# Side-chain swaps in a minibinder against a molybdopterin synthase subunit

The target is the molybdopterin synthase sulfur carrier subunit from the TACK group.

Target sequence: MMKIKVKFFALIRELAGTKEIEIECREGMKISDLLRELTNTLPDKFREYVFEGSEVSKSLIILVNGKGISEMKGLETELKDSDEIALLPPVSGG

Starting binder: DILKELIDTIEALIELLSNGSEAAIELVAKFLEKIGEDPLVKDLAKDFNKYYKKYKKAKGDKKKQKKIFKKIIKILKKLKKFFQKLLNQ

Predicted structure:
Amino acid sequence: MMKIKVKFFALIRELAGTKEIEIECREGMKISDLLRELTNTLPDKFREYVFEGSEVSKSLIILVNGKGISEMKGLETELKDSDEIALLPPVSGG
Amino acid sequence: DILKELIDTIEALIELLSNGSEAAIELVAKFLEKIGEDPLVKDLAKDFNKYYKKYKKAKGDKKKQKKIFKKIIKILKKLKKFFQKLLNQ
């Protein structure tokens, strides 16, 4: 079992109802798996923002240890013990 | 409420930079590209671009990059104050 810290920012913090949580994950779990686990424990409004239907919203910003997942394997990026995940809405000003 | 959204975004960027997030500086760049119409905002964006160039040249120098992050946080705090004053009018 791995311990993963998830931090929520801006609107996502309001939707999640907390600024951070710690979650236990199996080895080999990916970012996509983490997001689905989060929707099982957080309010429905969190799920409705993070997912567009069955797929993760493309406007969601996801960082692993301060680096964007687009520099990695995207949603297929594997989690490692003690990883810190940040979820943010788009940072565009309009 | 666009002003509240801008302030929330600035706070998130400040928090990420404070935690040493490398992705945060790129996010600040994108944010500032899309909001700068007021002369004060443009001046702050010019200050940011100076430090953004220095950050790129400081690749591999963690001590220098940390100092640059502090400068960018100060810029973001000024921008936050600007929008807070507009919200309070």

All structures and binding outcomes here are predicted by computer, not measured.

## Design 1: L16→I

L16, in the binder's first helix, rests against target F9, L63 and L88. With isoleucine there, the design is far less likely to bind, by the model, and no reliable complex emerges. Both residues are hydrophobic and equal in size, so this patch probably selects for shape.

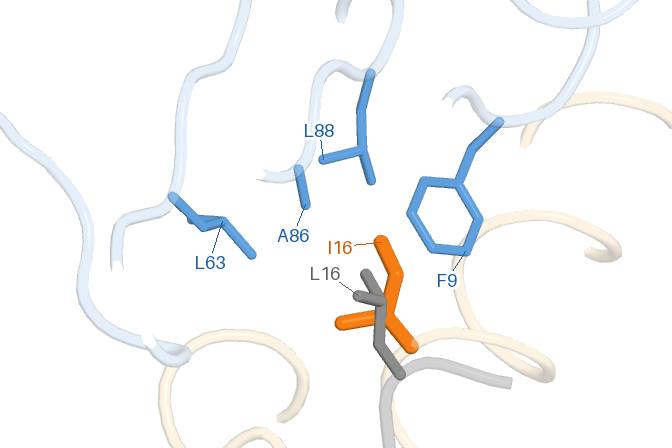
L16→I, with the old side chain gray, the new one orange, and target F9, L63, A86 and L88 blue. Throughout, dashed lines are the polar contacts of just the one model drawn; the text counts only contacts that most of the models share.

## Design 2: E15→D

Binder E15 lies against target F9 and forms a salt bridge with target R13. Shortening it is expected to hurt badly, and the binder's placement becomes uncertain. Aspartate keeps the charge, which suggests that glutamate's reach matters.

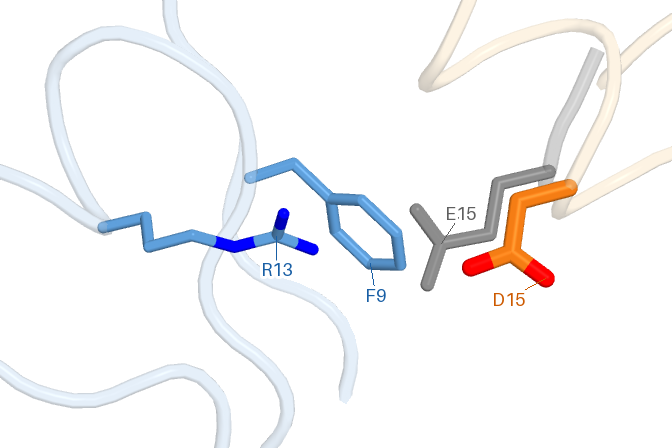
E15→D beside target F9 and R13.

## Design 3: F31→E

F31, in the binder's second helix, only grazes target V91. Predicted binding becomes much less likely, with no dependable pose. So light a contact hardly explains this, though a charge here might disturb the binder's own packing.

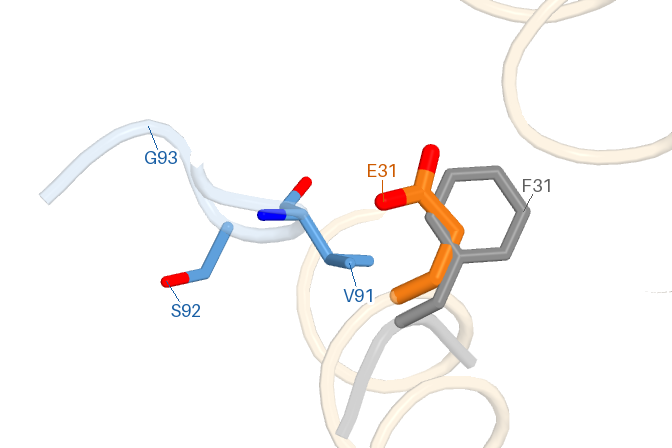
F31→E near target V91, S92 and G93.

## Design 4: S21→Q

S21, in the loop between those helices, hydrogen-bonds to the backbone of target G66. The model rates this design far below the incumbent, still the starting sequence, and cannot place it reliably. Glutamine may be too large for this close approach.

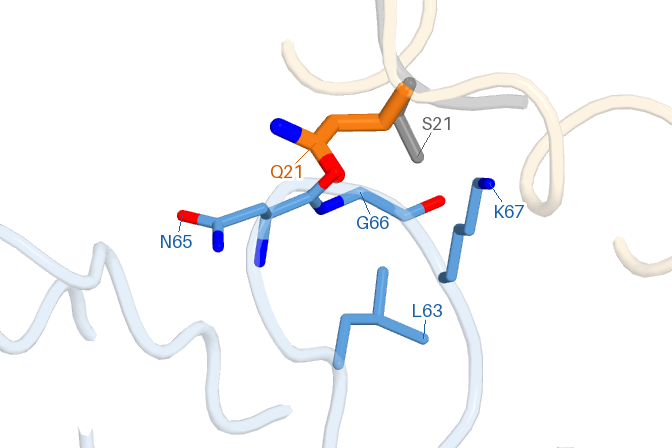
S21→Q overlaid on the earlier pose, with target L63, N65, G66 and K67.

## Design 5: D8→K + A12→M + L16→F + L27→F

Binder D8 sits near the like-charged target E14, and binder A12 touches target F9. Binder L16 covers the target's F9/L63/L88 patch, while binder L27 meets target I61 and V91. Together the swaps are expected to hurt severely. No convincing complex forms, and although the larger hydrophobic residues could crowd the interface, none can be singled out.

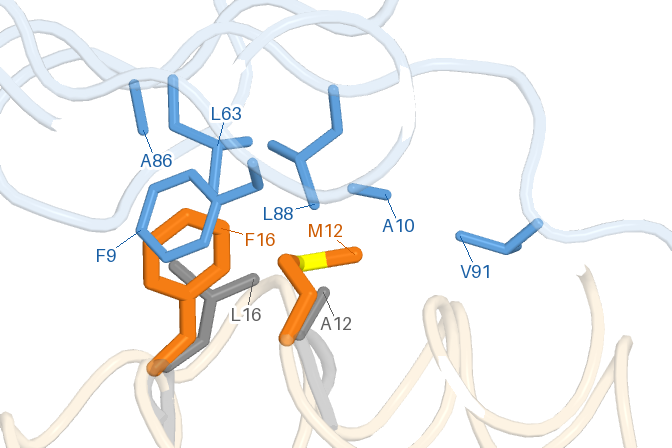
L16→F + A12→M overlaid on the earlier pose, with target F9, A10, L63 and L88.

## Design 6: T9→D + E22→K + F31→Y + I35→V

Binder T9 contacts target V91, which binder F31 brushes. Binder E22 shares a backbone hydrogen bond with target G66, and binder I35 has no lasting target contact. This combination is much less likely to bind, by the model, and its pose is unresolved. Aspartate beside a hydrophobic valine is one possible cause among several.

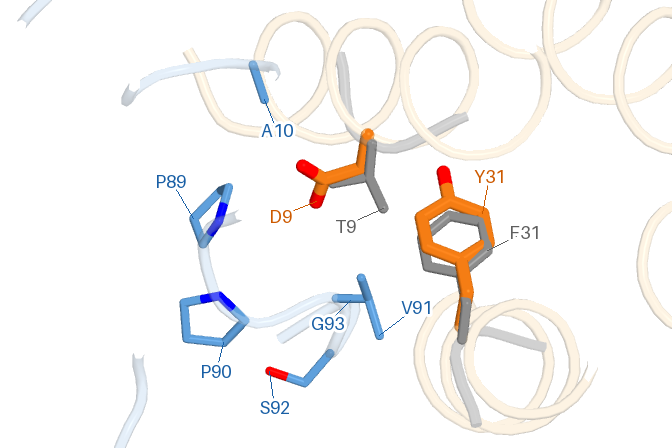
T9→D + F31→Y overlaid on the earlier pose, with target A10 and P89 through G93.

## Design 7: E5→Y

E5, early in the binder's first helix, makes no consistent contact with the target. Tyrosine is expected to help greatly, and this design becomes the incumbent.

Y5 hydrogen-bonds to the backbone of target P90, V91 and G93 and lies against G93. Elsewhere, binder K4 gains a salt bridge with target E14, and binder F31 settles onto target V91. The target's C-terminal tail offers accessible backbone, which plausibly suits a flat ring tipped with a hydroxyl.

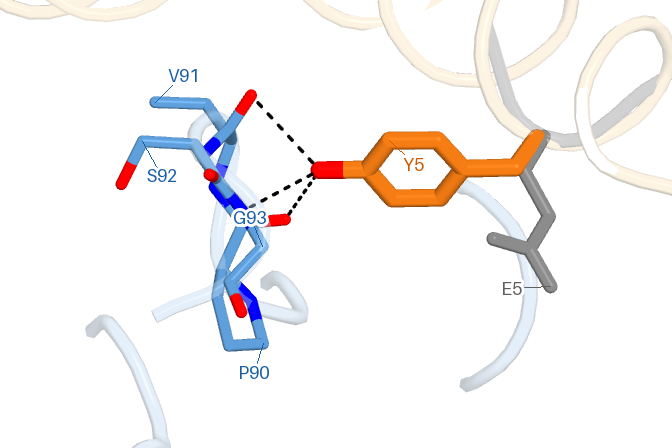
E5→Y beside target P90, V91, S92 and G93.

## Design 8: K4→Y + T9→F + L16→W + A23→S

Binder K4 pairs with target E14, binder T9 meets target V91, and binder L16 occupies the hydrophobic patch. Binder A23 touches target L63 and K67 and bonds backbone to backbone with target G66. The predicted chance of binding falls far below the incumbent's, with no trustworthy pose. Aromatic crowding or removal of the salt bridge could each contribute.

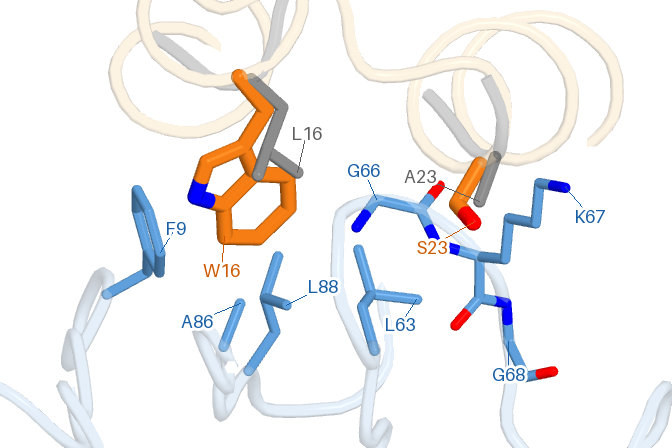
L16→W + A23→S overlaid on the earlier pose, with target F9, L63, G66, K67 and L88.

## Design 9: D8→M + L13→Y + A23→S + K30→F

In the incumbent, binder D8 touches target A10 near E14, and binder A23 meets target L63, G66 and K67. Binder L13 and K30 skim target V91, with K30 also brushing target S92. The model finds binding much less likely.

M8 contacts target A10 and L11, Y13 reaches target L88, and F30 meets target V91. S23 adds hydrogen bonds to the target backbone at G66 and G68 but leaves L63. Binder K4 loses its salt bridge, and target V91 loses both its bond to binder Y5 and its packing with binder T9. The new contacts may come at the cost of overall fit, but the responsible swap is unclear.

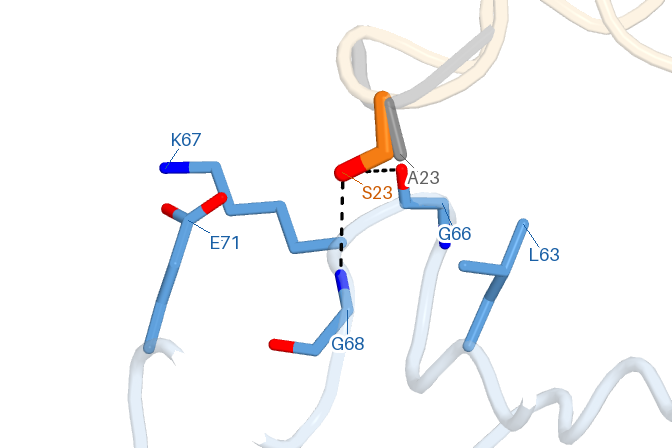
A23→S among target L63, G66, K67, G68 and E71.

## Design 10: L16→R

Binder L16 nestles among target F9, L63 and L88. Arginine is expected to hurt heavily, leaving no credible binding mode. Burying a long, charged side chain against these nonpolar residues is probably costly.

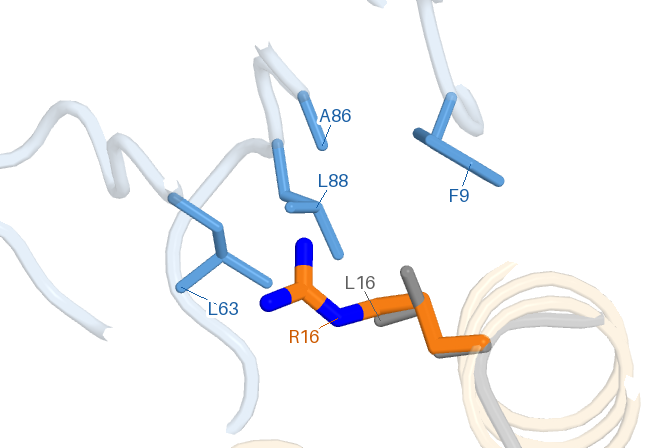
L16→R overlaid on the earlier pose, with target F9, L63, A86 and L88.

## Design 11: D8→M

Binder D8 rests on target A10, close to the negative charge of target E14. Predicted binding is essentially unchanged, so the incumbent stays.

M8 touches target A10 and L11, but binder K4's salt bridge and binder Y5's bond to target V91 disappear. Gains and losses may cancel. This swap alone therefore does not account for the drop in design 9.

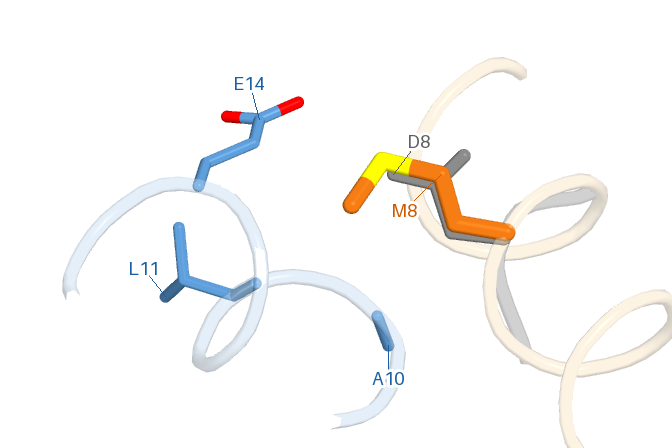
D8→M beside target A10, L11 and E14.

## Design 12: E15→L + L16→W + S21→D + L27→G

Binder E15 engages target F9 and R13, next to binder L16 on the hydrophobic patch. Binder S21 bonds to and touches target G66, and binder L27 covers target I61 and V91. By the model, this design is far less likely to bind, and it finds no settled position. Losing a salt bridge while reshaping several packing sites offers too many causes to separate.

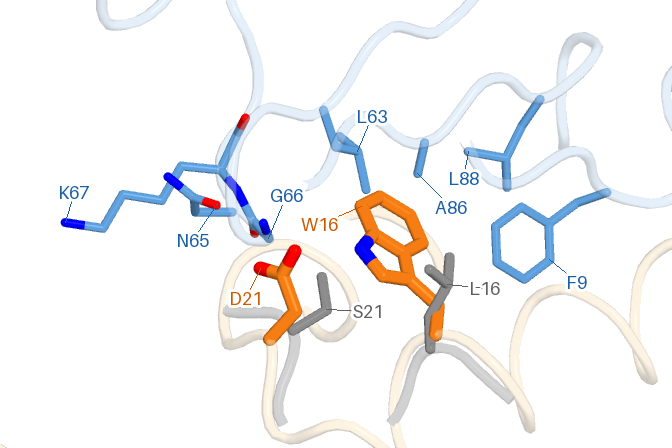
L16→W + S21→D overlaid on the earlier pose, with target F9, L63, G66 and L88.

## Design 13: L16→E

The swap again replaces the binder leucine facing target F9, L63 and L88. A large loss is predicted, without a reliable pose. Both charge signs fare poorly here, consistent with a site that needs a well-fitted nonpolar group.

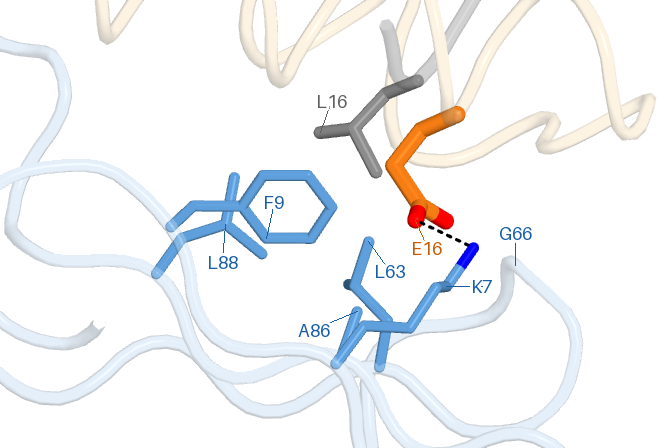
L16→E with target K7, F9, L63 and L88.

## Design 14: E15→I

Binder E15 combines packing on target F9 with its ionic link to target R13. Isoleucine makes binding much less likely in the model, and the complex is poorly defined. It cannot form the salt bridge, so alongside design 2 this suggests that both charge and length matter.

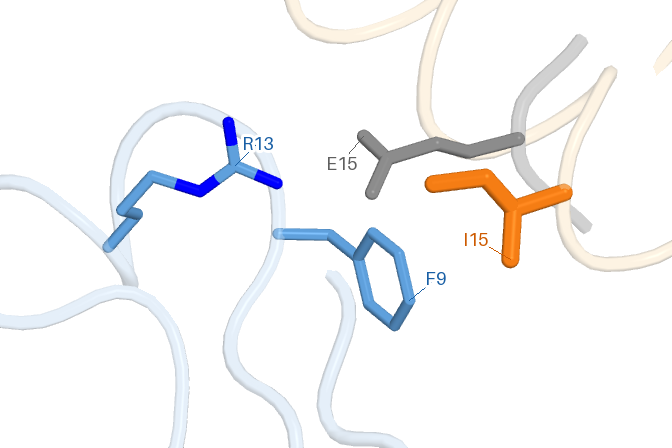
E15→I next to target F9 and R13.

## Design 15: D8→F

Binder D8 contacts target A10 and neighbors target E14. Phenylalanine is expected to hurt substantially.

The ring only skims those residues, while binder K4's salt bridge and binder Y5's bond to target V91 vanish. Methionine loses the same bonds without a net penalty, so the difference may be that a rigid ring cannot pack where a flexible chain can.

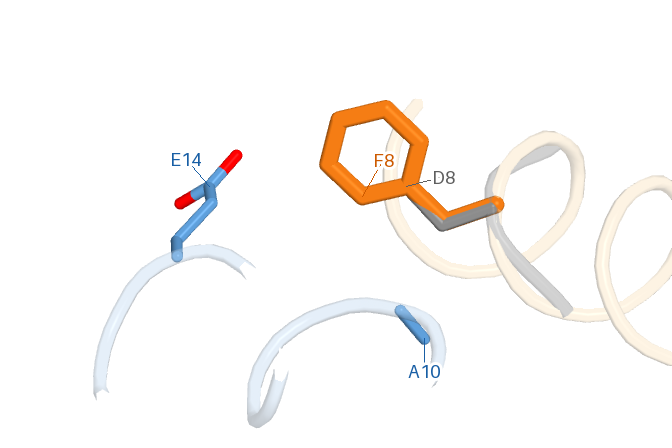
D8→F near target A10 and E14.

## Design 16: T9→M

Binder T9 leans on V91 in the target's tail. With methionine the design is more likely to bind, by the model, and it becomes the incumbent, retaining Y5.

M9 spans target P89 and V91. Binder Y5 also gains packing on target P89, while giving up its hydrogen bonds to target V91 and G93. Broader nonpolar coverage of the tail seems to outweigh those bonds.

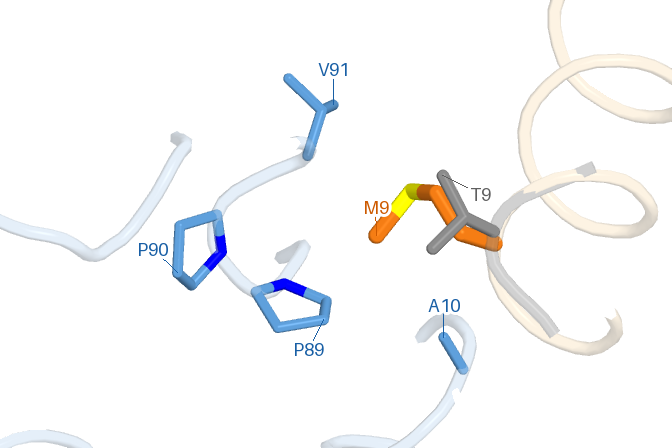
T9→M with target A10, P89, P90 and V91.

## Design 17: L6→R + S21→A + K34→A + I35→V

Binder L6 and I35 have no persistent target contacts. Binder S21 hydrogen-bonds to target G66, and binder K34 touches target S92. The set is expected to help, and all four swaps pass into the incumbent.

A21 now packs against target G66, A34 still meets target S92, and binder E22 gains contact with target K67. R6 and V35 stay out of steady contact. No single swap can take the credit, but serine's hydrogen bond appears dispensable in this setting.

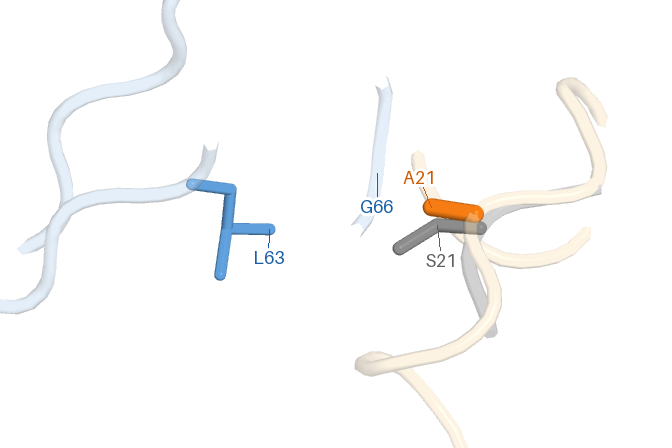
S21→A beside target L63 and G66.

## Design 18: N19→Q

N19, late in the binder's first helix, makes only glancing contact with target K7. The model sees no real difference, and the incumbent is kept. Q19 remains just as peripheral, which probably explains the tolerance. Binder Y5 picks up contact with target G94 without evident benefit.

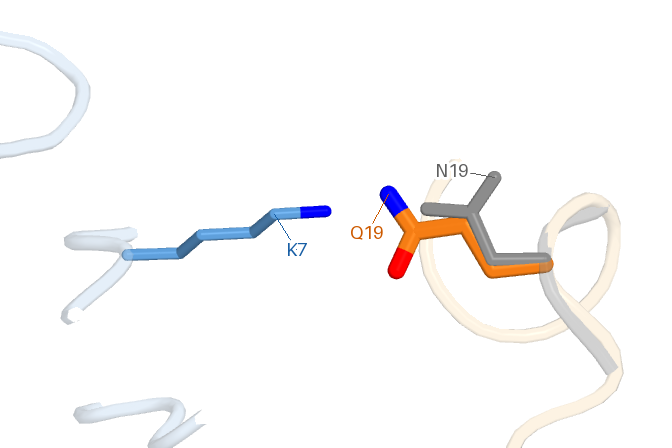
N19→Q near target K7.

## The final design and what this target wants

Design 17 is the best overall and is far more likely to bind than the start, by the model. It carries E5→Y + L6→R + T9→M + S21→A + K34→A + I35→V, and its interface is confidently predicted.

Final binder: DILKYRIDMIEALIELLSNGAEAAIELVAKFLEAVGEDPLVKDLAKDFNKYYKKYKKAKGDKKKQKKIFKKIIKILKKLKKFFQKLLNQ

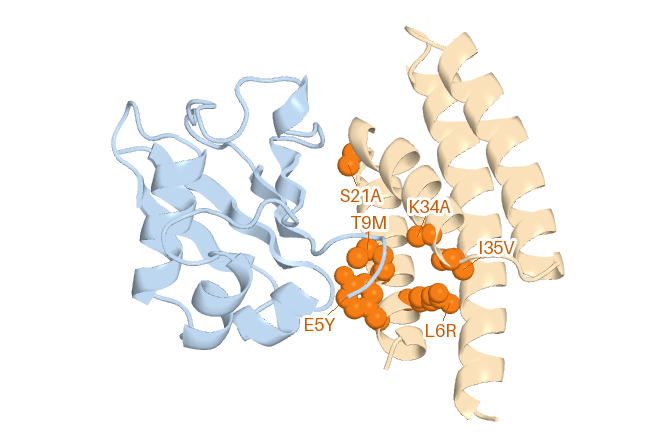
The whole final complex, with the target pale blue, the binder pale orange, and side chains that differ from the start as orange spheres.

Along the target's tail, the predictions favor tyrosine at binder position 5, bonding to the backbone of target P90, and methionine at position 9, covering target P89 and V91. Each helps as a single swap. Binder L27 and F31 add hydrophobic packing around target V91.

Around target F9, they favor keeping binder L16 on the patch that includes target L63 and L88, and binder E15 within reach of target R13. Near target G66, they favor a small residue at binder position 21, with binder E22 and A23 supplying backbone hydrogen bonds.

The predictions disfavor charge at binder position 16, glutamate at 31, phenylalanine at 8 and glutamine at 21. Even the conservative swaps L16→I and E15→D are expected to hurt greatly, so those two residues are best left alone.